Researcher: How does a binder grip a surface that mixes positively charged arginines with prolines, a few nonpolar side chains and exposed backbone? That is the problem at this site on a Methylophaga protein containing a TnsA endonuclease N-terminal domain.

The target is: MSEPARSIHKKGRKNVIGSFMSAKMQVLVEWESQIERDFMYYLEFDDDVRGYTSQPIRYRYTREDKYKYHFPDFEIFRYSTPKRKFVEIKPLHVTKKTEFIEKTAAIKAQMHTDGFDYSVVTDSQ

The starting nanobody is: QVQLQESGGGLVQAGGSLRLSCTTSGLSSSNYVHSWFRQAPGEEREFVGAINWDDGRTDYADSVKGRFTISRDNAKNTFYLQMNSLKTEDTAVYYCAATFSLYWRRPERYDYWGQGTQVTVSS

The predicted pose of the binder on its target:
């Protein structure tokens, strides 16, 4: 029953492939890609992960002197640090595109000034 | 160094109105959601309403919708809870809070809390 109070949702075809009951999130979680599934399993079995949540924030950042909004896929809560960490899930080939690299750099820079950690999780292919 | 301070609580007759204020300092990002919660004795903290600092969009619990209004004054770093048509069940300690989360109805997702102000609604 862990839904955001205001859900912002990328519209496209919903391709739920599978689900599992997350002990840490205490809800049935659906996944739409193998990368997402594998990442959530990793979080579920990592003893340092207290919990994780999907669609945690709407993040305003500046790029080319304009405000832009980004919605990270996950936030990770750890016992070992109070530092907030946000994660984007992307296939490896997408991460090599110039637009993605520049967008990611802008988000990381803004997040660093806010005291947040930001990373991109990919498949290893 | 982040501080939130409520003011404006007190005793009021049922059917009356009261306005609470929350003054904030040390919050450096416009990405915060600012909220009001309340807690009656022996009960859990209950969501009342929230405002997104950057665009002013609001969200209210069903129990107060239509009676309570949240607004903000960016120049004063203050947001308000206007409470109209008060009922005895509105009696509680009211807390302002701030979070950097889309899960703003959940008190466990809040980073910063005020000390609380008492509102008592007499019949």
């Amino acid at each position: 029953m862990s839904e955001p109070a205001r859900s912002i949702h990328k519209k496209g075809r919903k391709n739920v492939i599978g689900s599992f009951m997350s002990a840490k999130m205490q809800v049935l979680v659906e996944w739409e890609s193998q990368i997402e599934r594998d990442f959530m399993y990793y979080l579920e079995f990592d003893d340092d992960v207290r919990g994780y949540t999907s669609q945690p924030i709407r993040y305003r950042y500046t790029r080319e002197d304009k405000y832009k909004y980004h919605f990270p896929d996950f936030e990770i809560f750890r016992y070992s640090t109070p530092k907030r960490k946000f994660v984007e899930i992307k296939p490896l080939h997408v991460t090599k595109k110039t637009e993605f690299i520049e967008k990611t750099a802008a988000i990381k820079a803004q997040m660093h000034t806010d005291g947040f950690d930001y990373s991109v999780v990919t498949d290893s292919q | 160094q982040v501080q939130l301070q409520e003011s404006g609580g007190g005793l009021v007759q049922a059917g009356g109105s009261l306005r609470l204020s929350c003054t904030t300092s040390g919050l450096s990002s416009s990405n915060y959601v600012h909220s009001w919660f309340r807690q009656a004795p022996g009960e859990e903290r209950e969501f009342v309403g929230a405002i997104n600092w950057d665009d002013g969009r609001t969200d209210y619990a069903d129990s107060v919708k239509g009676r309570f209004t949240i607004s903000r004054d960016n120049a004063k770093n203050t947001f308000y809870l206007q409470m109209n048509s008060l009922k005895t069940e509105d009696t509680a300690v009211y807390y302002c809070a701030a979070t950097f989360s889309l899960y703003w109805r959940r008190p466990e997702r809040y980073d910063y809390w005020g000390q609380g102000t008492q509102v008592t609604v007499s019949s």

Modeller: All structures and effects on binding here come from prediction, not from laboratory measurement. Numbering runs sequentially along each chain, with no antibody scheme. Every mutation is in the nanobody and is judged against the current lead, initially the starting design.

Researcher: What does aspartate 54 to valine do in CDR2?

Modeller: It is computed to be strongly unfavorable. Asp54 forms a salt bridge with the target's Arg58, which valine cannot do, and the variant has no reliable binding pose. That charge pair probably helps anchor the loop.

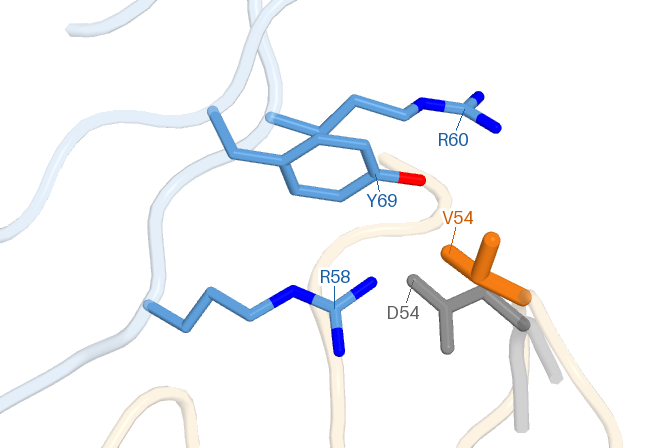
Aspartate 54 to valine near target Arg58, Arg60 and Tyr69, with the old side chain gray, the new one orange and target residues blue. Only one of the repeated predictions is pictured each time, with dashes for its possible hydrogen bonds; the text counts only contacts that most of the models share.

Researcher: How about phenylalanine 100 to leucine, leucine 102 to arginine and arginine 106 to aspartate, all in CDR3?

Modeller: The combination is inferior by the score. In the current lead, Phe100 rests on target Phe116, Leu102 on Pro56 and Ile57, and Arg106 hydrogen-bonds to Ser2. The variant's placement is uncertain, and no single mutation can be blamed.

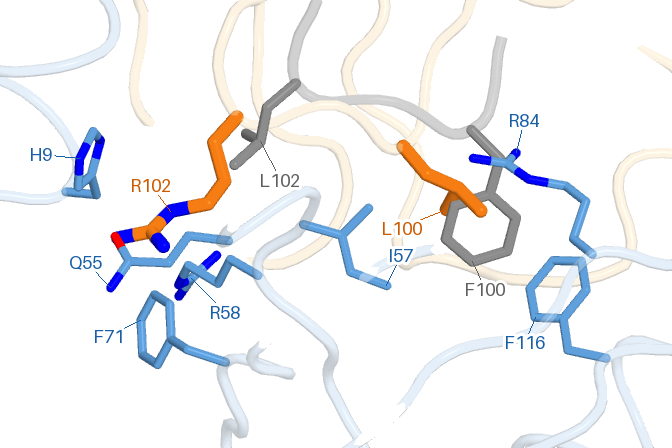
Leucine 102 to arginine and phenylalanine 100 to leucine, with target Ile57, Arg58 and Phe116.

Researcher: And arginine 57 to alanine, phenylalanine 100 to lysine and arginine 105 to glycine?

Modeller: That set is far inferior by the score, with no dependable pose. It removes a positive charge near target Arg58, but adds one by Phe116 and deletes the side chain lying against Ala5. These effects cannot be separated.

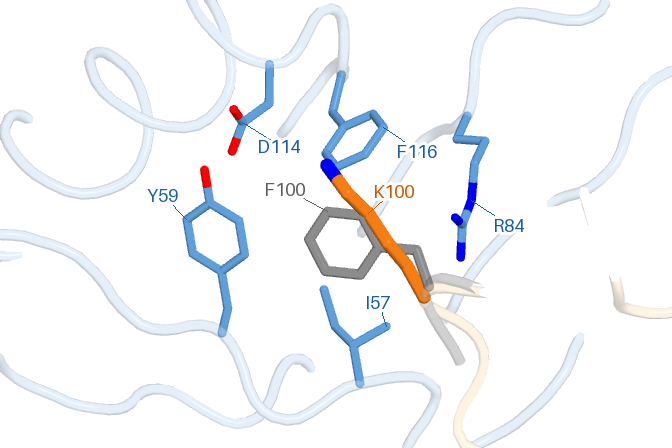
Phenylalanine 100 to lysine, laid onto the earlier design's pose, near target Tyr59, Arg84 and Phe116.

Researcher: What happens with tyrosine 103 to histidine?

Modeller: The mutation is computed to be unfavorable. This CDR3 tyrosine lies against target Glu3, Pro4 and Thr53 and hydrogen-bonds to the Ser54 backbone. Histidine's smaller ring may cover less of that surface, though its pose is too uncertain to tell.

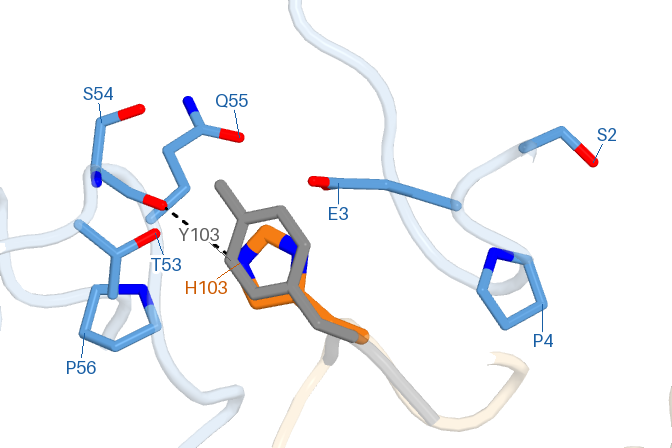
Tyrosine 103 to histidine among target Glu3, Pro4, Thr53 and Ser54.

Researcher: In CDR1, how does serine 29 to leucine fare?

Modeller: By the score, it is inferior. Ser29 only grazes target Asp114, and the variant cannot be placed reliably, so the contacts leave this unexplained.

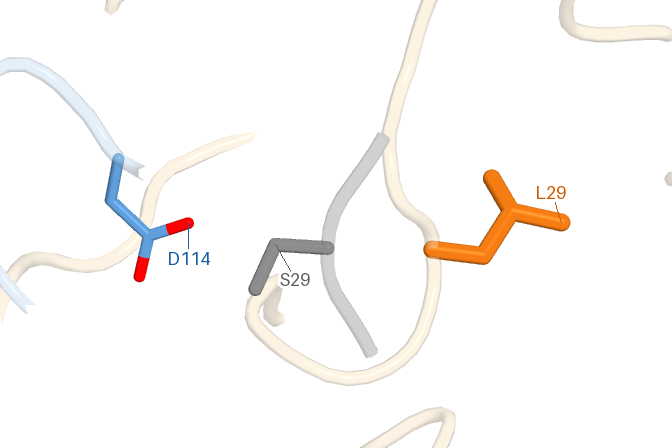
Serine 29 to leucine, laid onto the earlier design's pose, beside target Asp114.

Researcher: What about tyrosine 103 to valine?

Modeller: This is computed to be very unfavorable. No trustworthy pose emerges, plausibly because valine has neither a ring to cover target Pro4 nor a polar tip to reach Ser54.

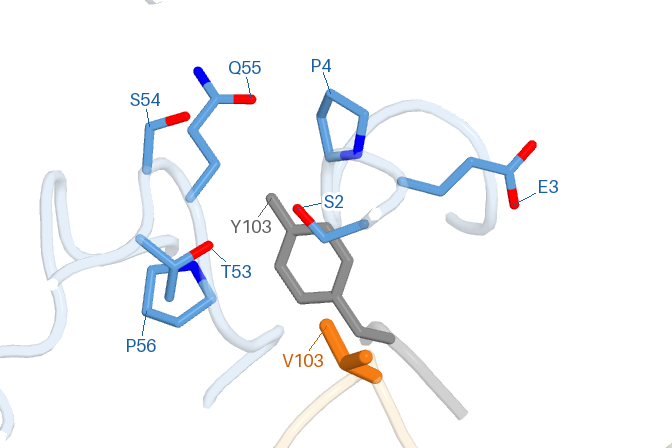
Tyrosine 103 to valine, with target Pro4, Thr53 and Ser54.

Researcher: And serine 101 to aspartate, in the same loop?

Modeller: The variant is far inferior by the score and has no settled pose. Ser101 brushes target Pro56, Ile57 and Arg84. Aspartate might seem a partner for that arginine, but a larger, charged group may be hard to fit beside nonpolar residues.

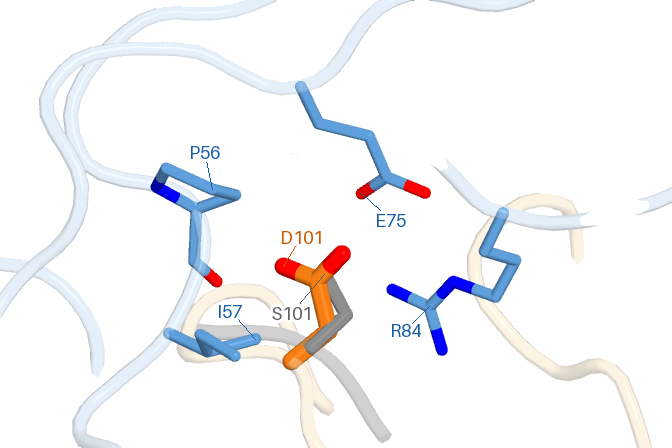
Serine 101 to aspartate near target Pro56, Ile57, Glu75 and Arg84.

Researcher: What does leucine 102 to arginine do alone?

Modeller: Alone, it is computed to be strongly unfavorable, with no convincing pose. Besides packing, Leu102 makes backbone-to-backbone hydrogen bonds with target Ala5 and Pro56. A long, positive side chain near the target's Arg58 could unseat that pairing.

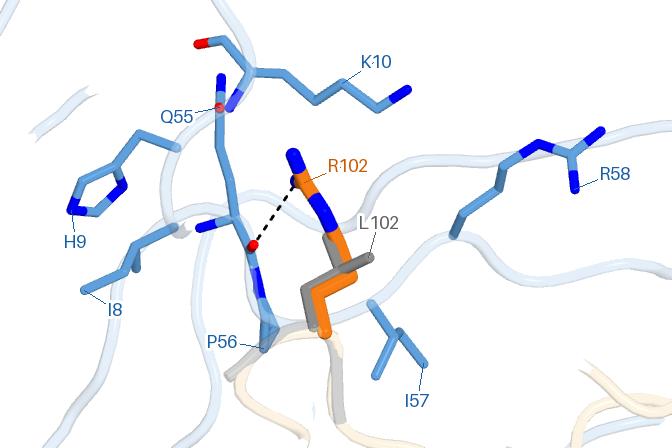
Leucine 102 to arginine, with target Lys10, Pro56, Ile57 and Arg58.

Researcher: How does arginine 57 to phenylalanine compare?

Modeller: It is superior by the score and becomes the current lead. Arg57, in CDR2, sits close to the like charge of target Arg58, whereas Phe57 packs against target Arg6. The nanobody's Asn52 gains a hydrogen bond and its Asp55 a salt bridge, both to Arg6, and Leu102 reaches Pro4, though Arg109 loses its bond to Thr53. Relieving repulsion and engaging another arginine probably both help.

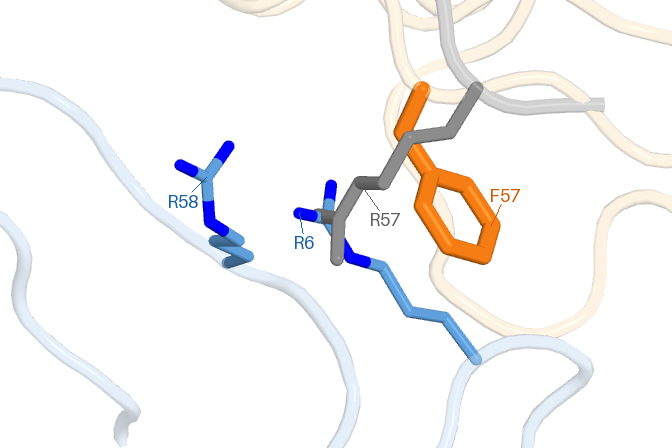
Arginine 57 to phenylalanine beside target Arg6 and Arg58.

Researcher: With Phe57 in place, what about serine 28 to threonine?

Modeller: The score is essentially unchanged, so Ser28 stays. Neither residue keeps a lasting contact with the target from this CDR1 position.

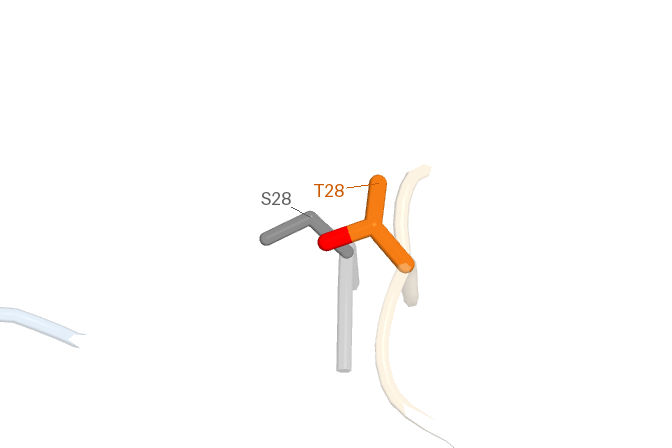
Serine 28 to threonine, with no target residue close enough to draw.

Researcher: And aspartate 55 to glutamate, leucine 102 to tyrosine and arginine 106 to lysine?

Modeller: Together they are computed to be very unfavorable. Asp55 bridges target Arg6 and Arg58, Leu102 nestles among Pro4, Ile8, Pro56 and Ile57, and Arg106 bonds to Ser2. Altered reach or added bulk could matter, but the pose is unreliable and the cause unresolved.

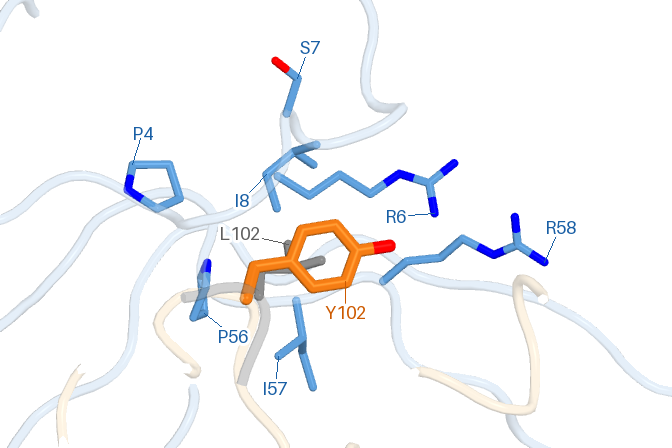
Leucine 102 to tyrosine among target Pro4, Ile8, Pro56 and Ile57.

Researcher: What comes of phenylalanine 100 to methionine?

Modeller: This mutation is computed to be favorable and joins the current lead. Met100 keeps the contact with target Phe116 and adds Tyr59, although the backbone hydrogen bond to Arg84 drops out. Nanobody Leu102 trades target Ile8 for Phe71, and Asp54 stops packing against Arg60. A flexible nonpolar chain may fit between the aromatic rings more easily.

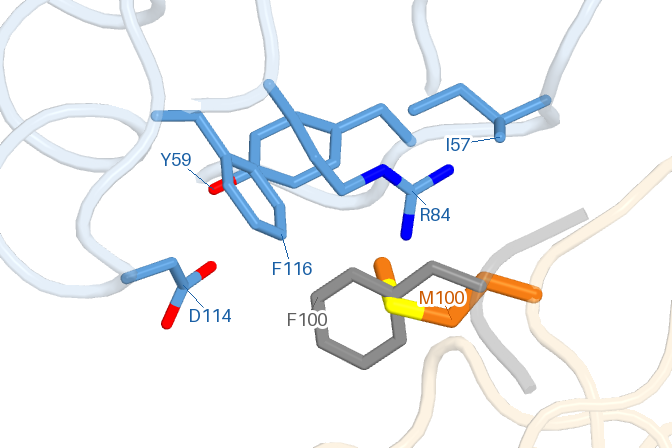
Phenylalanine 100 to methionine near target Tyr59, Arg84 and Phe116.

Researcher: On this background, how is tyrosine 103 to histidine?

Modeller: Here it is far inferior by the score. His103 hydrogen-bonds to target Thr53 and the Glu3 and Ser54 backbones, but of tyrosine's packing on Glu3, Pro4, Thr53 and Gln55, only Pro4 remains. Nanobody Asp54 gains a salt bridge to Arg60, while Asn52 and Asp55 release Arg6. The added polar bonds apparently do not repay those losses.

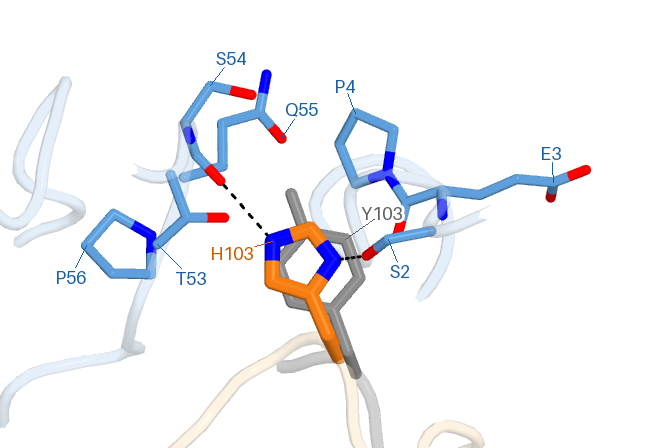
Tyrosine 103 to histidine, with target Glu3, Pro4, Thr53, Ser54 and Gln55.

Researcher: What about serine 30 to aspartate in CDR1?

Modeller: It is computed to be roughly neutral and is not kept. Serine's hydrogen bond to target Arg60 becomes a salt bridge with some packing, and nanobody Met100 and Leu102 pick up contacts too. The cost of stripping water from the charges may offset the gain.

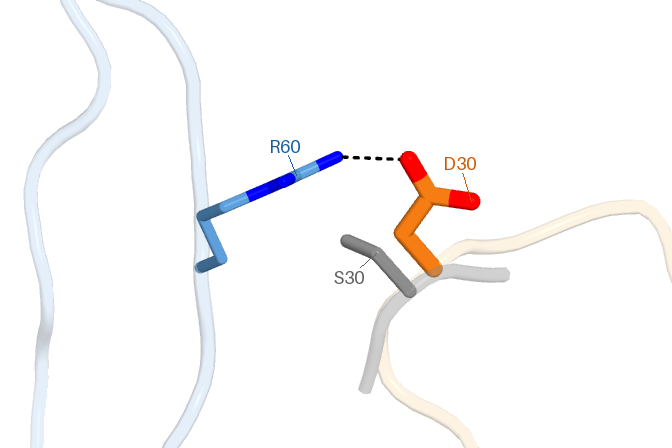
Serine 30 to aspartate beside target Arg60.

Researcher: And asparagine 52 to serine, leucine 102 to asparagine and arginine 106 to glutamate?

Modeller: The trio is superior by the score, and all three carry forward. Ser52 gives up the hydrogen bond to target Arg6. Asn102 loses packing on Pro4, Ile57 and Phe71, but keeps the backbone pairing, rests against Arg6 and Pro56, and adds hydrogen bonds to the Arg6 and Gln55 backbones. Glu106 still bonds to Ser2, and Met100 regains Arg84 and touches Asp114. Satisfying exposed backbone and reducing positive charge could both help, but no mutation earns individual credit.

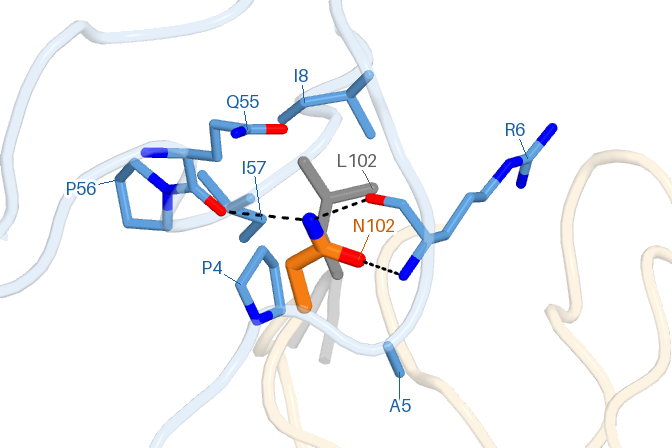
Leucine 102 to asparagine among target Ala5, Arg6, Gln55 and Pro56.

Researcher: What of serine 29 to threonine, serine 30 to alanine and asparagine 31 to leucine?

Modeller: That combination is computed to be strongly unfavorable and yields no credible pose. Ser30 hydrogen-bonds to target Arg60 and Asn31 to its backbone, while Ser29 hardly meets Asp114. Removing both polar partners of Arg60 is a plausible cause, though the mutations are not separated.

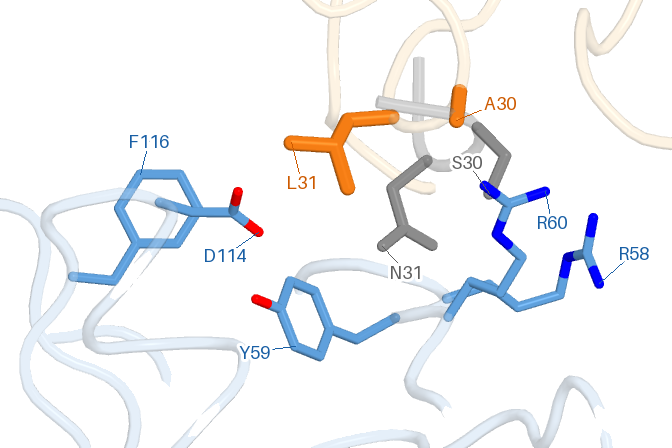
Asparagine 31 to leucine and serine 30 to alanine near target Arg58, Tyr59 and Arg60.

Researcher: Which design is best overall?

Modeller: The one carrying Ser52, Phe57, Met100, Asn102 and Glu106. It is far superior to the start by the score, and its interface is predicted with confidence.

Its sequence is: QVQLQESGGGLVQAGGSLRLSCTTSGLSSSNYVHSWFRQAPGEEREFVGAISWDDGFTDYADSVKGRFTISRDNAKNTFYLQMNSLKTEDTAVYYCAATMSNYWREPERYDYWGQGTQVTVSS

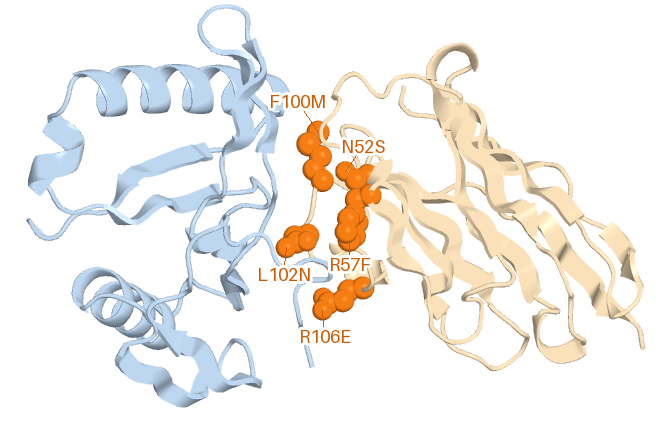
The whole final complex, with the target pale blue, the nanobody pale orange and side chains that differ from the start as orange spheres.

Researcher: So what does this target want from a binder?

Modeller: The predictions favor aspartates at nanobody positions 54 and 55 facing the target's arginines, an aromatic ring at 57 against Arg6, and polar residues at 30 and 31 for Arg60. In CDR3 they favor a flexible nonpolar chain at 100 by Phe116, a small serine at 101, and tyrosine at 103 across Pro4 and Thr53. Position 102 suits a modest side chain that preserves the backbone pairing with Ala5 and Pro56. Asparagine there and glutamate at 106, by Ser2, have support only as part of a combination.

They argue against arginine at 57 or 102, valine at 54, leucine at 29, aspartate at 101, and smaller side chains at 103. An extra salt bridge or hydrogen bond does not by itself ensure better predicted binding.